Reading mutations in a nanobody designed against ssaA2

The target is the peptidase C51 domain of staphylococcal secretory antigen ssaA2, from Staphylococcus aureus.

Target sequence: MAPSSNGRSISSGYTSGRNLYTSGQCTYYVFDRVGGKIGSTWGNASNWANAAARAGYTVNNTPKAGAIMQTTQGAYGHVAYVESVNSNGSVRVSEMNYGYGPGVVTSRTISASQAAGYNFIH

Starting nanobody, numbered sequentially along the chain: QLQLVESGGGLVQAGGSLRLSCTASGSLAFGGWFRQGPGKEREFVAYISWSDGFTYYADSVKGRFTISRDNAKNTLYLQMNSLKSEDTAVYYCAAQPAEENSKIVWGKGTRVTVSS

Co-folded model of the target and the binder:
Amino acid sequence: MAPSSNGRSISSGYTSGRNLYTSGQCTYYVFDRVGGKIGSTWGNASNWANAAARAGYTVNNTPKAGAIMQTTQGAYGHVAYVESVNSNGSVRVSEMNYGYGPGVVTSRTISASQAAGYNFIH
Amino acid sequence: QLQLVESGGGLVQAGGSLRLSCTASGSLAFGGWFRQGPGKEREFVAYISWSDGFTYYADSVKGRFTISRDNAKNTLYLQMNSLKSEDTAVYYCAAQPAEENSKIVWGKGTRVTVSS
Repeated sequence: MAPSSNGRSISSGYTSGRNLYTSGQCTYYVFDRVGGKIGSTWGNASNWANAAARAGYTVNNTPKAGAIMQTTQGAYGHVAYVESVNSNGSVRVSEMNYGYGPGVVTSRTISASQAAGYNFIH
Repeated sequence: QLQLVESGGGLVQAGGSLRLSCTASGSLAFGGWFRQGPGKEREFVAYISWSDGFTYYADSVKGRFTISRDNAKNTLYLQMNSLKSEDTAVYYCAAQPAEENSKIVWGKGTRVTVSS
């Protein structure tokens, strides 16, 4: 018997709630980028891996396009959207407020070794 | 080395439209537009995802500007409608090479002047 659709996934789930994250911040951008298919009350980025796991999302260290990259580093943590994963394991992300100020969306490619140190929410 | 060349700037009356282009010489990892008005810091205008075409806009231009791309021509566009005097700025194309830990590459800029 195949598993039911009760499990939570960014790629297949949908949450129609409003974006309750603080405008200009990484959490605000990522909520919009994933089409609101995650919780709107997960708090600071540093809490997102734990909140996602409690809500039934898969959290691991394996990057995948469409996943959320999450770290607890810094005062509030940081989240980014995984745009793609290259064949050598490096990861292209897009994010808000990463070095260029609130409300500014940029991308970067991080190495496979750096990616291994982050959480990924699926 | 990635090269970015903007074009399409000029003088336009308020309420008018302009279309900016940015042609890249190599693979893009992201595409975006920034601008710098007189006496101001460079500010974000628009972003487009190279993976699936998702777009994001600064609040000041949302609903008036449209970012797009043509993958075959390796070209990024900014359609600017309903222009206001506060849109007067040098507009910069920005992109990041696909290489790990690369820096954002900036074009030389194209000037847009919106007369009232």

Every structure here is predicted, and every binding outcome is computed rather than measured.

Q: Is predicted binding impaired by D52T+I104P?

A: Yes, it is impaired, so the starting design remains the template, the best design so far. Binder D52 forms a salt bridge with target R33, which neutral threonine only grazes. Proline keeps the contacts with target Y100 and T106 and adds target V104 as the pose shifts. Losing the charge pair may be the cost.

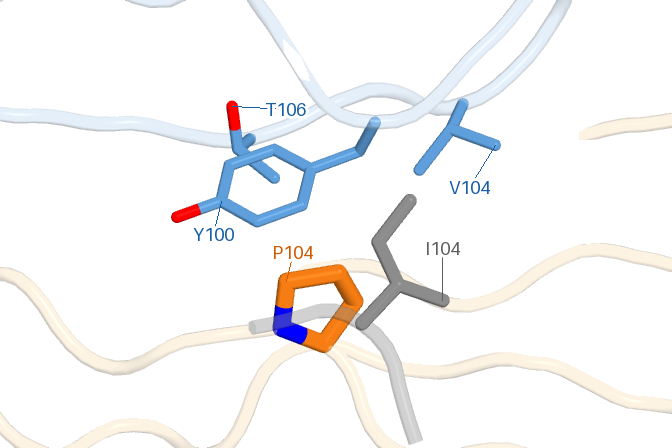
I104P beside target Y100, V104 and T106, with the old side chain gray, the new one orange and target residues blue. Throughout, dashed lines are the polar contacts of just the one model drawn; only those that persist from model to model count as bonds in the text.

Q: Is the Y47V+N101Y variant predicted to bind more strongly?

A: No, it appears to bind far more weakly. Binder Y47 hydrogen-bonds to target E83 and S107, which valine's side chain cannot do. The new tyrosine at 101 bonds to target N86, but the pose shifts and binder S49 and S51 also let go of target E83. That broken polar network plausibly contributes.

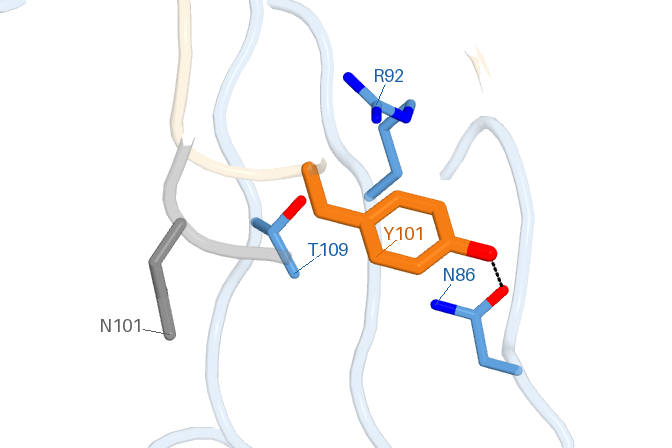
N101Y with target N86, R92 and T109.

Q: Is E99D+I104R predicted to improve on the template?

A: No, it is a large step backward. Binder D99 gains a backbone hydrogen bond with target R92, while arginine trades packing against target Y100 and T106 for a hydrogen bond to that tyrosine. Binder F34 also leaves target V104, so the new bonds may not repay the lost packing.

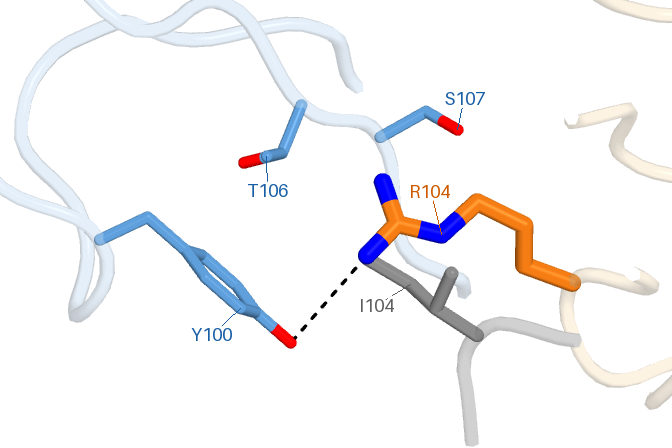
I104R with target Y100, T106 and S107.

Q: Is F30Q+I104V a predicted upgrade for binding?

A: No, it is a downgrade. Glutamine hydrogen-bonds to target S107, where phenylalanine only packed, but the shorter valine loses target T106. The pose shifts, and the two mutations' effects cannot be separated.

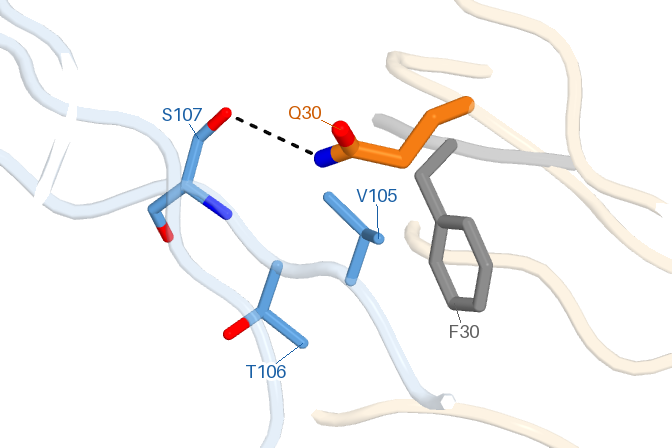
F30Q with target V105, T106 and S107.

Q: Should F30T+F54Y be expected to gain binding?

A: No, it is predicted to lose binding. Tyrosine adds a hydrogen bond to target D32 and packing against target Y29, but threonine scarcely reaches target S107. The pose moves, taking binder F44 off target V104 and V105, which may offset the additions.

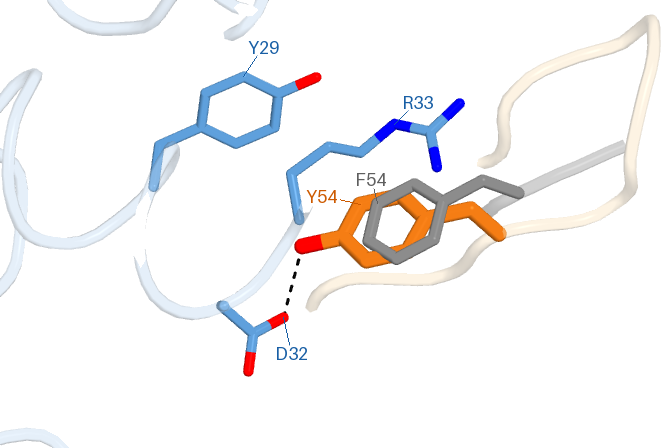
F54Y with target Y29, D32 and R33.

Q: Is modelled binding impaired by E100Q+N101S?

A: Yes, severely. Glutamine hydrogen-bonds to target R92 and T109, but the backbone pairing between binder N101 and target T109 disappears, and serine finds no lasting partner. Asparagine may help hold this binder loop in a shape that fits the target strand.

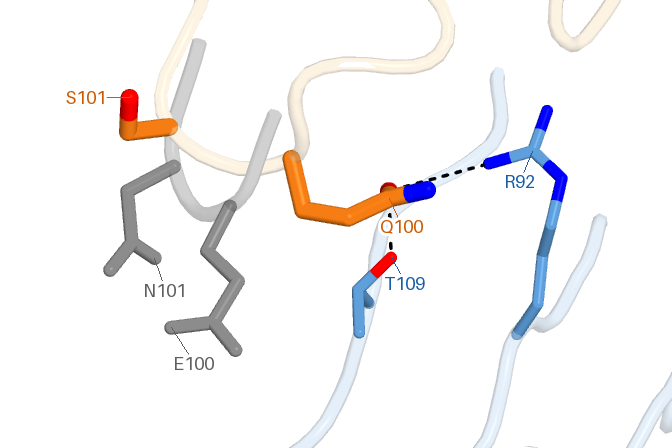
E100Q+N101S with target R92 and T109.

Q: Is the Q96K+I104M variant predicted to bind more strongly?

A: No, it appears much weaker. Lysine bonds to the backbone of target S107 but gives up glutamine's contact with target R108, and methionine loses target Y100. A positive charge may be unwelcome near that arginine, though either mutation could be responsible.

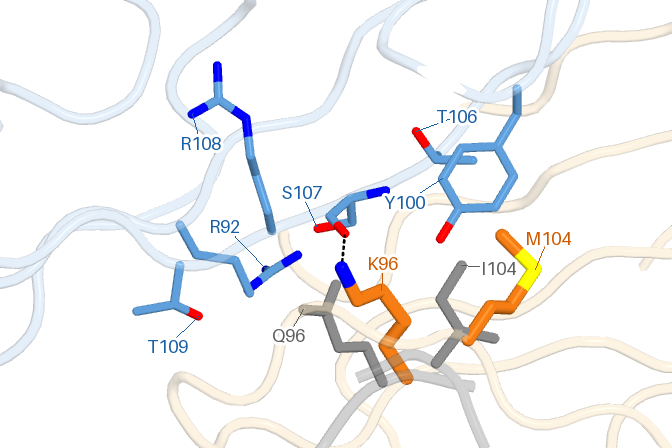
Q96K+I104M with target Y100, T106, S107 and R108.

Q: Would F30D+I104R be a predicted improvement on the template?

A: No, it is roughly equal, and the template stays. The nanobody adopts a different pose, in which aspartate leaves target S107 and both new side chains hydrogen-bond to target Y100. This says little about how either suits the original pose.

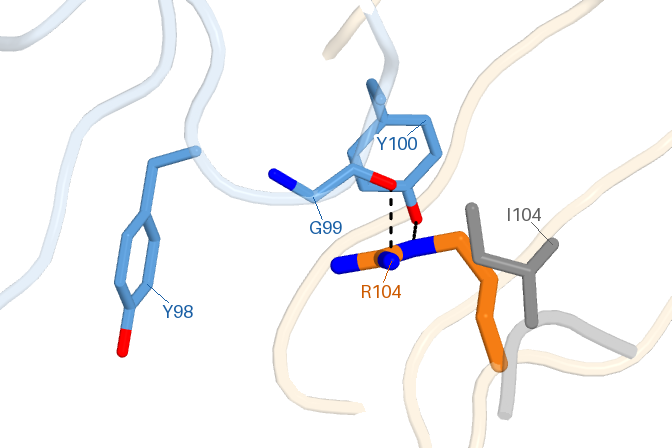
I104R with target Y98, G99 and Y100.

Q: Is Y56L+I104P an upgrade for computed binding?

A: Yes, it is an upgrade and becomes the template. Binder Y56 lay against target Y29, M96 and V105; in the shifted pose, leucine nestles against the target's helical Y28, Y29 and D32. Proline again adds target V104. A compact hydrophobic residue plausibly suits those two rings. Since I104P fared worse alongside D52T, its partner mutation seems to matter.

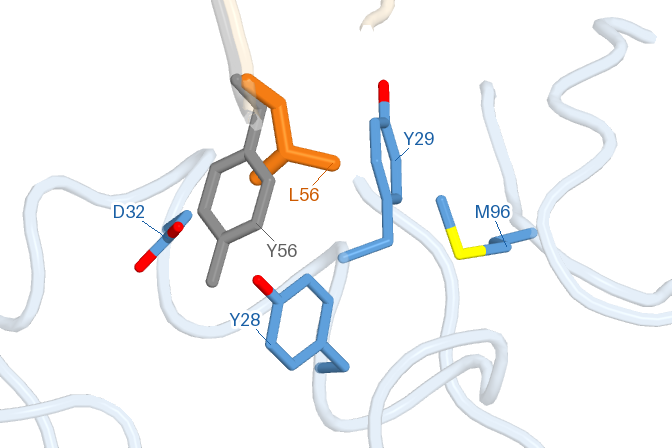
Y56L with target Y28, Y29, D32 and M96.

Q: Should F30D+K103P be considered a gain-of-binding variant?

A: No, the predicted effect is neutral. Binder F30 now lies along target V105, T106 and S107, and aspartate surrenders nearly all of that, suggesting this packing is dispensable. Proline rests against target Y100 as lysine did.

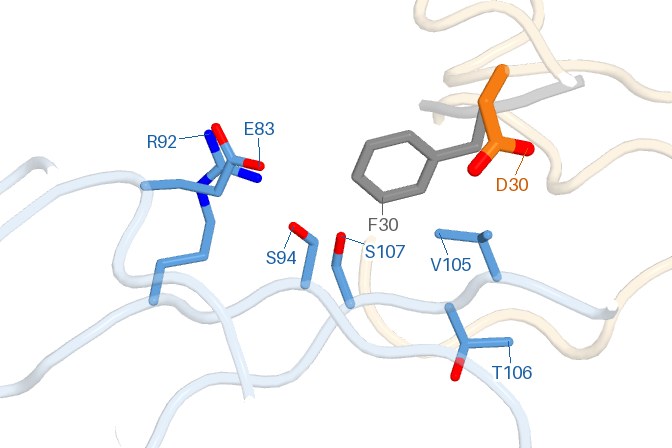
F30D with target V105, T106 and S107.

Q: Is predicted binding impaired by W50F+K103P?

A: No, it is preserved, though neither mutation is carried forward. Neither aromatic residue at binder position 50 steadily touches the target, and proline again maintains contact with target Y100. Lysine's charge seems unnecessary there.

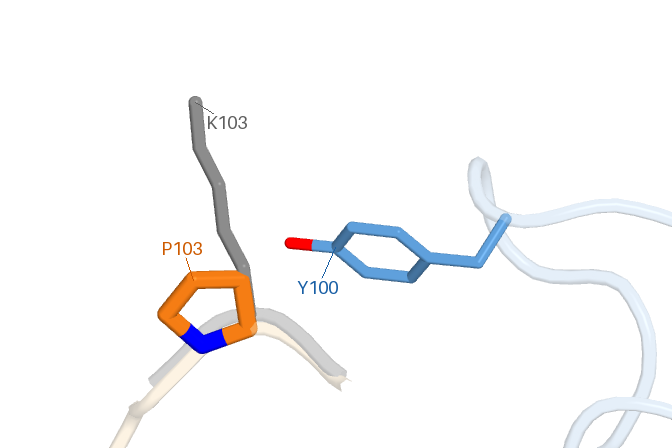
K103P with target Y100.

Q: Is the N101W+P104L variant predicted to bind more strongly?

A: No, it appears far weaker. Tryptophan loses asparagine's hydrogen bond to the backbone of target T109 and finds no steady replacement. Leucine retains target V104 but loses target Y100 and T106. Both larger residues touch less, perhaps because the loop no longer seats well.

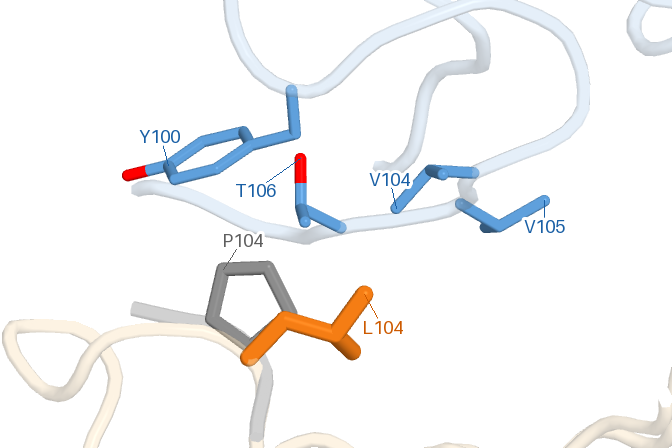
P104L with target Y100, V104, V105 and T106.

Q: Is F30D+W50F predicted to be an improvement?

A: Yes, a slight one, and it becomes the template. Aspartate merely brushes target V105, where phenylalanine lay along the strand, and binder position 50 still has no steady partner. The contacts do not explain the gain, and each mutation was neutral when paired with K103P.

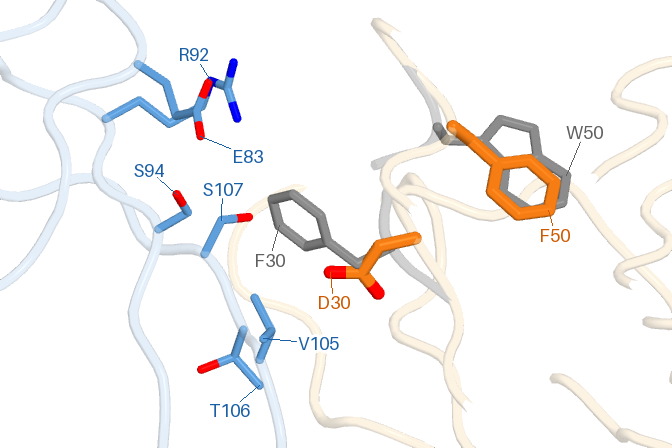
F30D+W50F with target V105, T106 and S107.

Q: Is D30F+F54Y a predicted upgrade over the template?

A: No, it is a sideways move. Restored phenylalanine covers target S94 and V105 through S107. Tyrosine adds hydrogen bonds to target D32 and the backbone of target R33, while losing target Y29. A richer set of contacts need not mean stronger predicted binding.

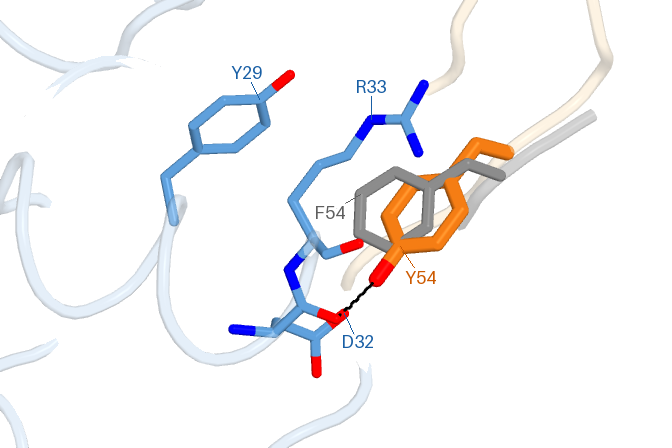
F54Y with target Y29, D32 and R33.

Q: Should L56D+E100Y be expected to gain binding?

A: No, predicted binding falls sharply. Aspartate abandons leucine's packing against target Y28, Y29 and D32, tyrosine loses glutamate's hydrogen bond to target T109, and the pose changes. An acid is probably a poor match for a patch of aromatic rings and another acid.

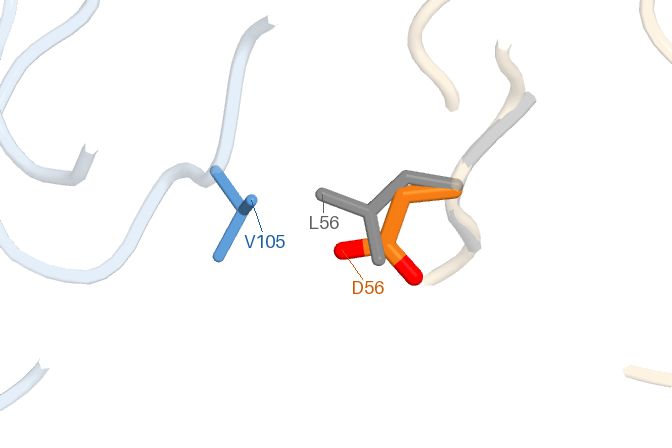
L56D with target V105.

Q: Is computed binding impaired by A29G+S51N?

A: Not at all; it is slightly enhanced, and this variant becomes the template. Binder S51 had no stable contact in the previous template, whereas the longer asparagine hydrogen-bonds to target E83. Binder D30 also gains a bond to target S107. Neither residue at binder position 29 makes steady contact, though glycine's flexibility could contribute.

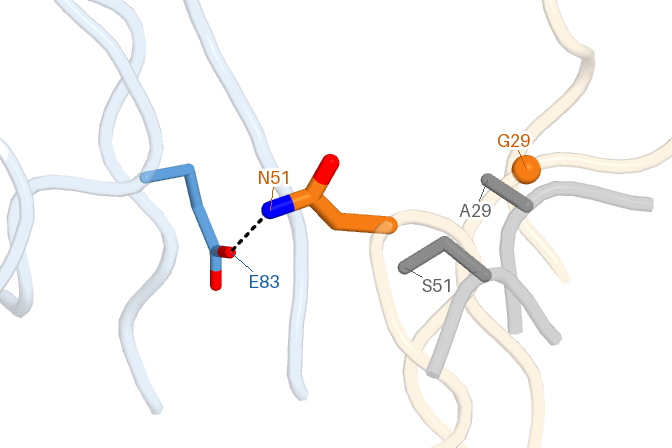
A29G+S51N with target E83.

Q: Is the N51S+N101D variant predicted to bind more strongly?

A: No, it appears to bind more weakly. Serine gives up the bond to target E83. Aspartate leaves target R108 and T109 for target Y100 in a different pose. Unlike asparagine, its side chain cannot donate a hydrogen bond, which may matter beside the target backbone.

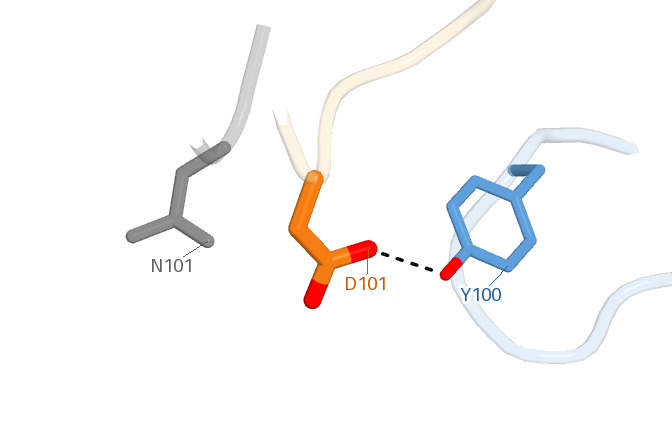
N101D with target Y100.

Q: Would E100Y+K103V be a predicted improvement on the template?

A: No, it is roughly equal. Tyrosine loses glutamate's hydrogen bond to target T109 but still leans on it, and valine takes over lysine's contact with target Y100. Tolerance of E100Y here hints that L56D drove the earlier loss.

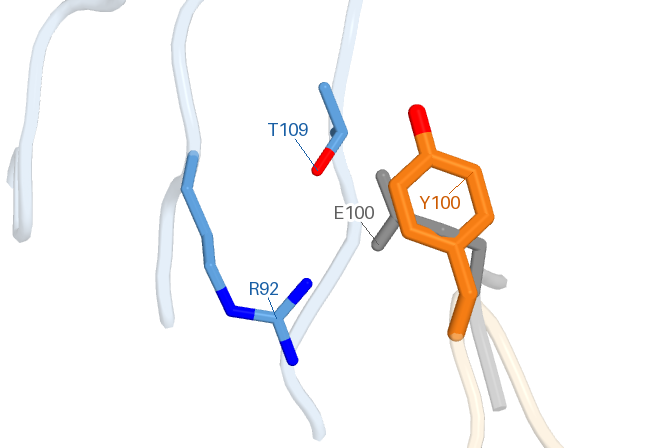
E100Y with target R92 and T109.

Q: Is F54Q+Q96N an upgrade for predicted binding?

A: No, it is a steep downgrade. In the template, binder F54 rests against target D32 and R33, and binder Q96 bonds to the backbone of target S107. Removing the ring and shortening the amide side chain may undermine both sites, but the variant cannot be placed reliably, so its contacts are unknown.

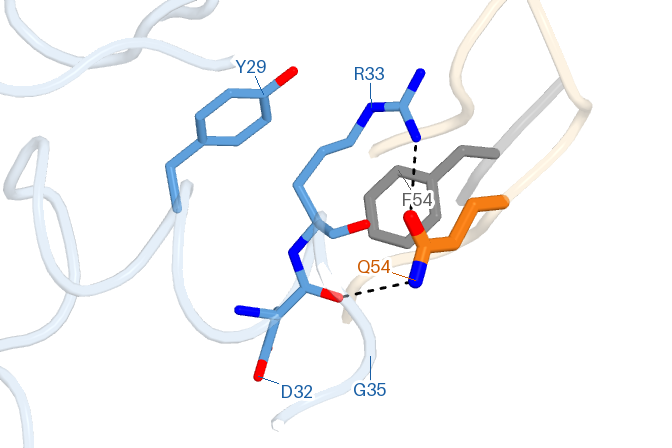
F54Q with target Y29, D32, R33 and G35.

The best design overall carries A29G+F30D+W50F+S51N+Y56L+I104P and is predicted to bind far better than the start, with a confidently modelled interface.

Final sequence: QLQLVESGGGLVQAGGSLRLSCTASGSLGDGGWFRQGPGKEREFVAYISFNDGFTLYADSVKGRFTISRDNAKNTLYLQMNSLKSEDTAVYYCAAQPAEENSKPVWGKGTRVTVSS

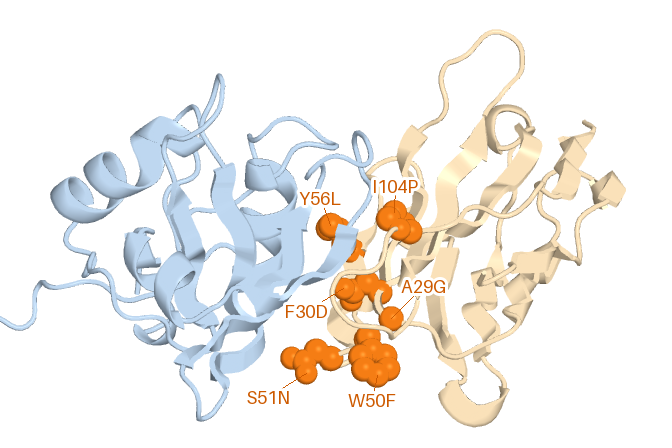
The final complex, with the target pale blue, the binder pale orange and the mutated side chains as orange spheres.

Against this target, the predictions favor compact hydrophobic residues at two patches: binder L56 against target Y28, Y29 and D32, and binder P104 against target Y100, V104 and T106. They also favor an acid at binder 52 for target R33, an aromatic ring at binder 54 beside it, tyrosine at binder 47 against target Y29 and V105, and, more tentatively, asparagine at binder 51 for target E83. The amides Q96 and N101 of the binder bond to the target backbone at S107 and T109, and every variant replacing either fares worse.

Binder positions 30, 50, 100 and 103 appear more forgiving. The predictions discourage an acid at binder 56, replacing those amides, or stripping the rings from binder 47 and 54. Because the mutations come in pairs, each single-position preference remains an inference.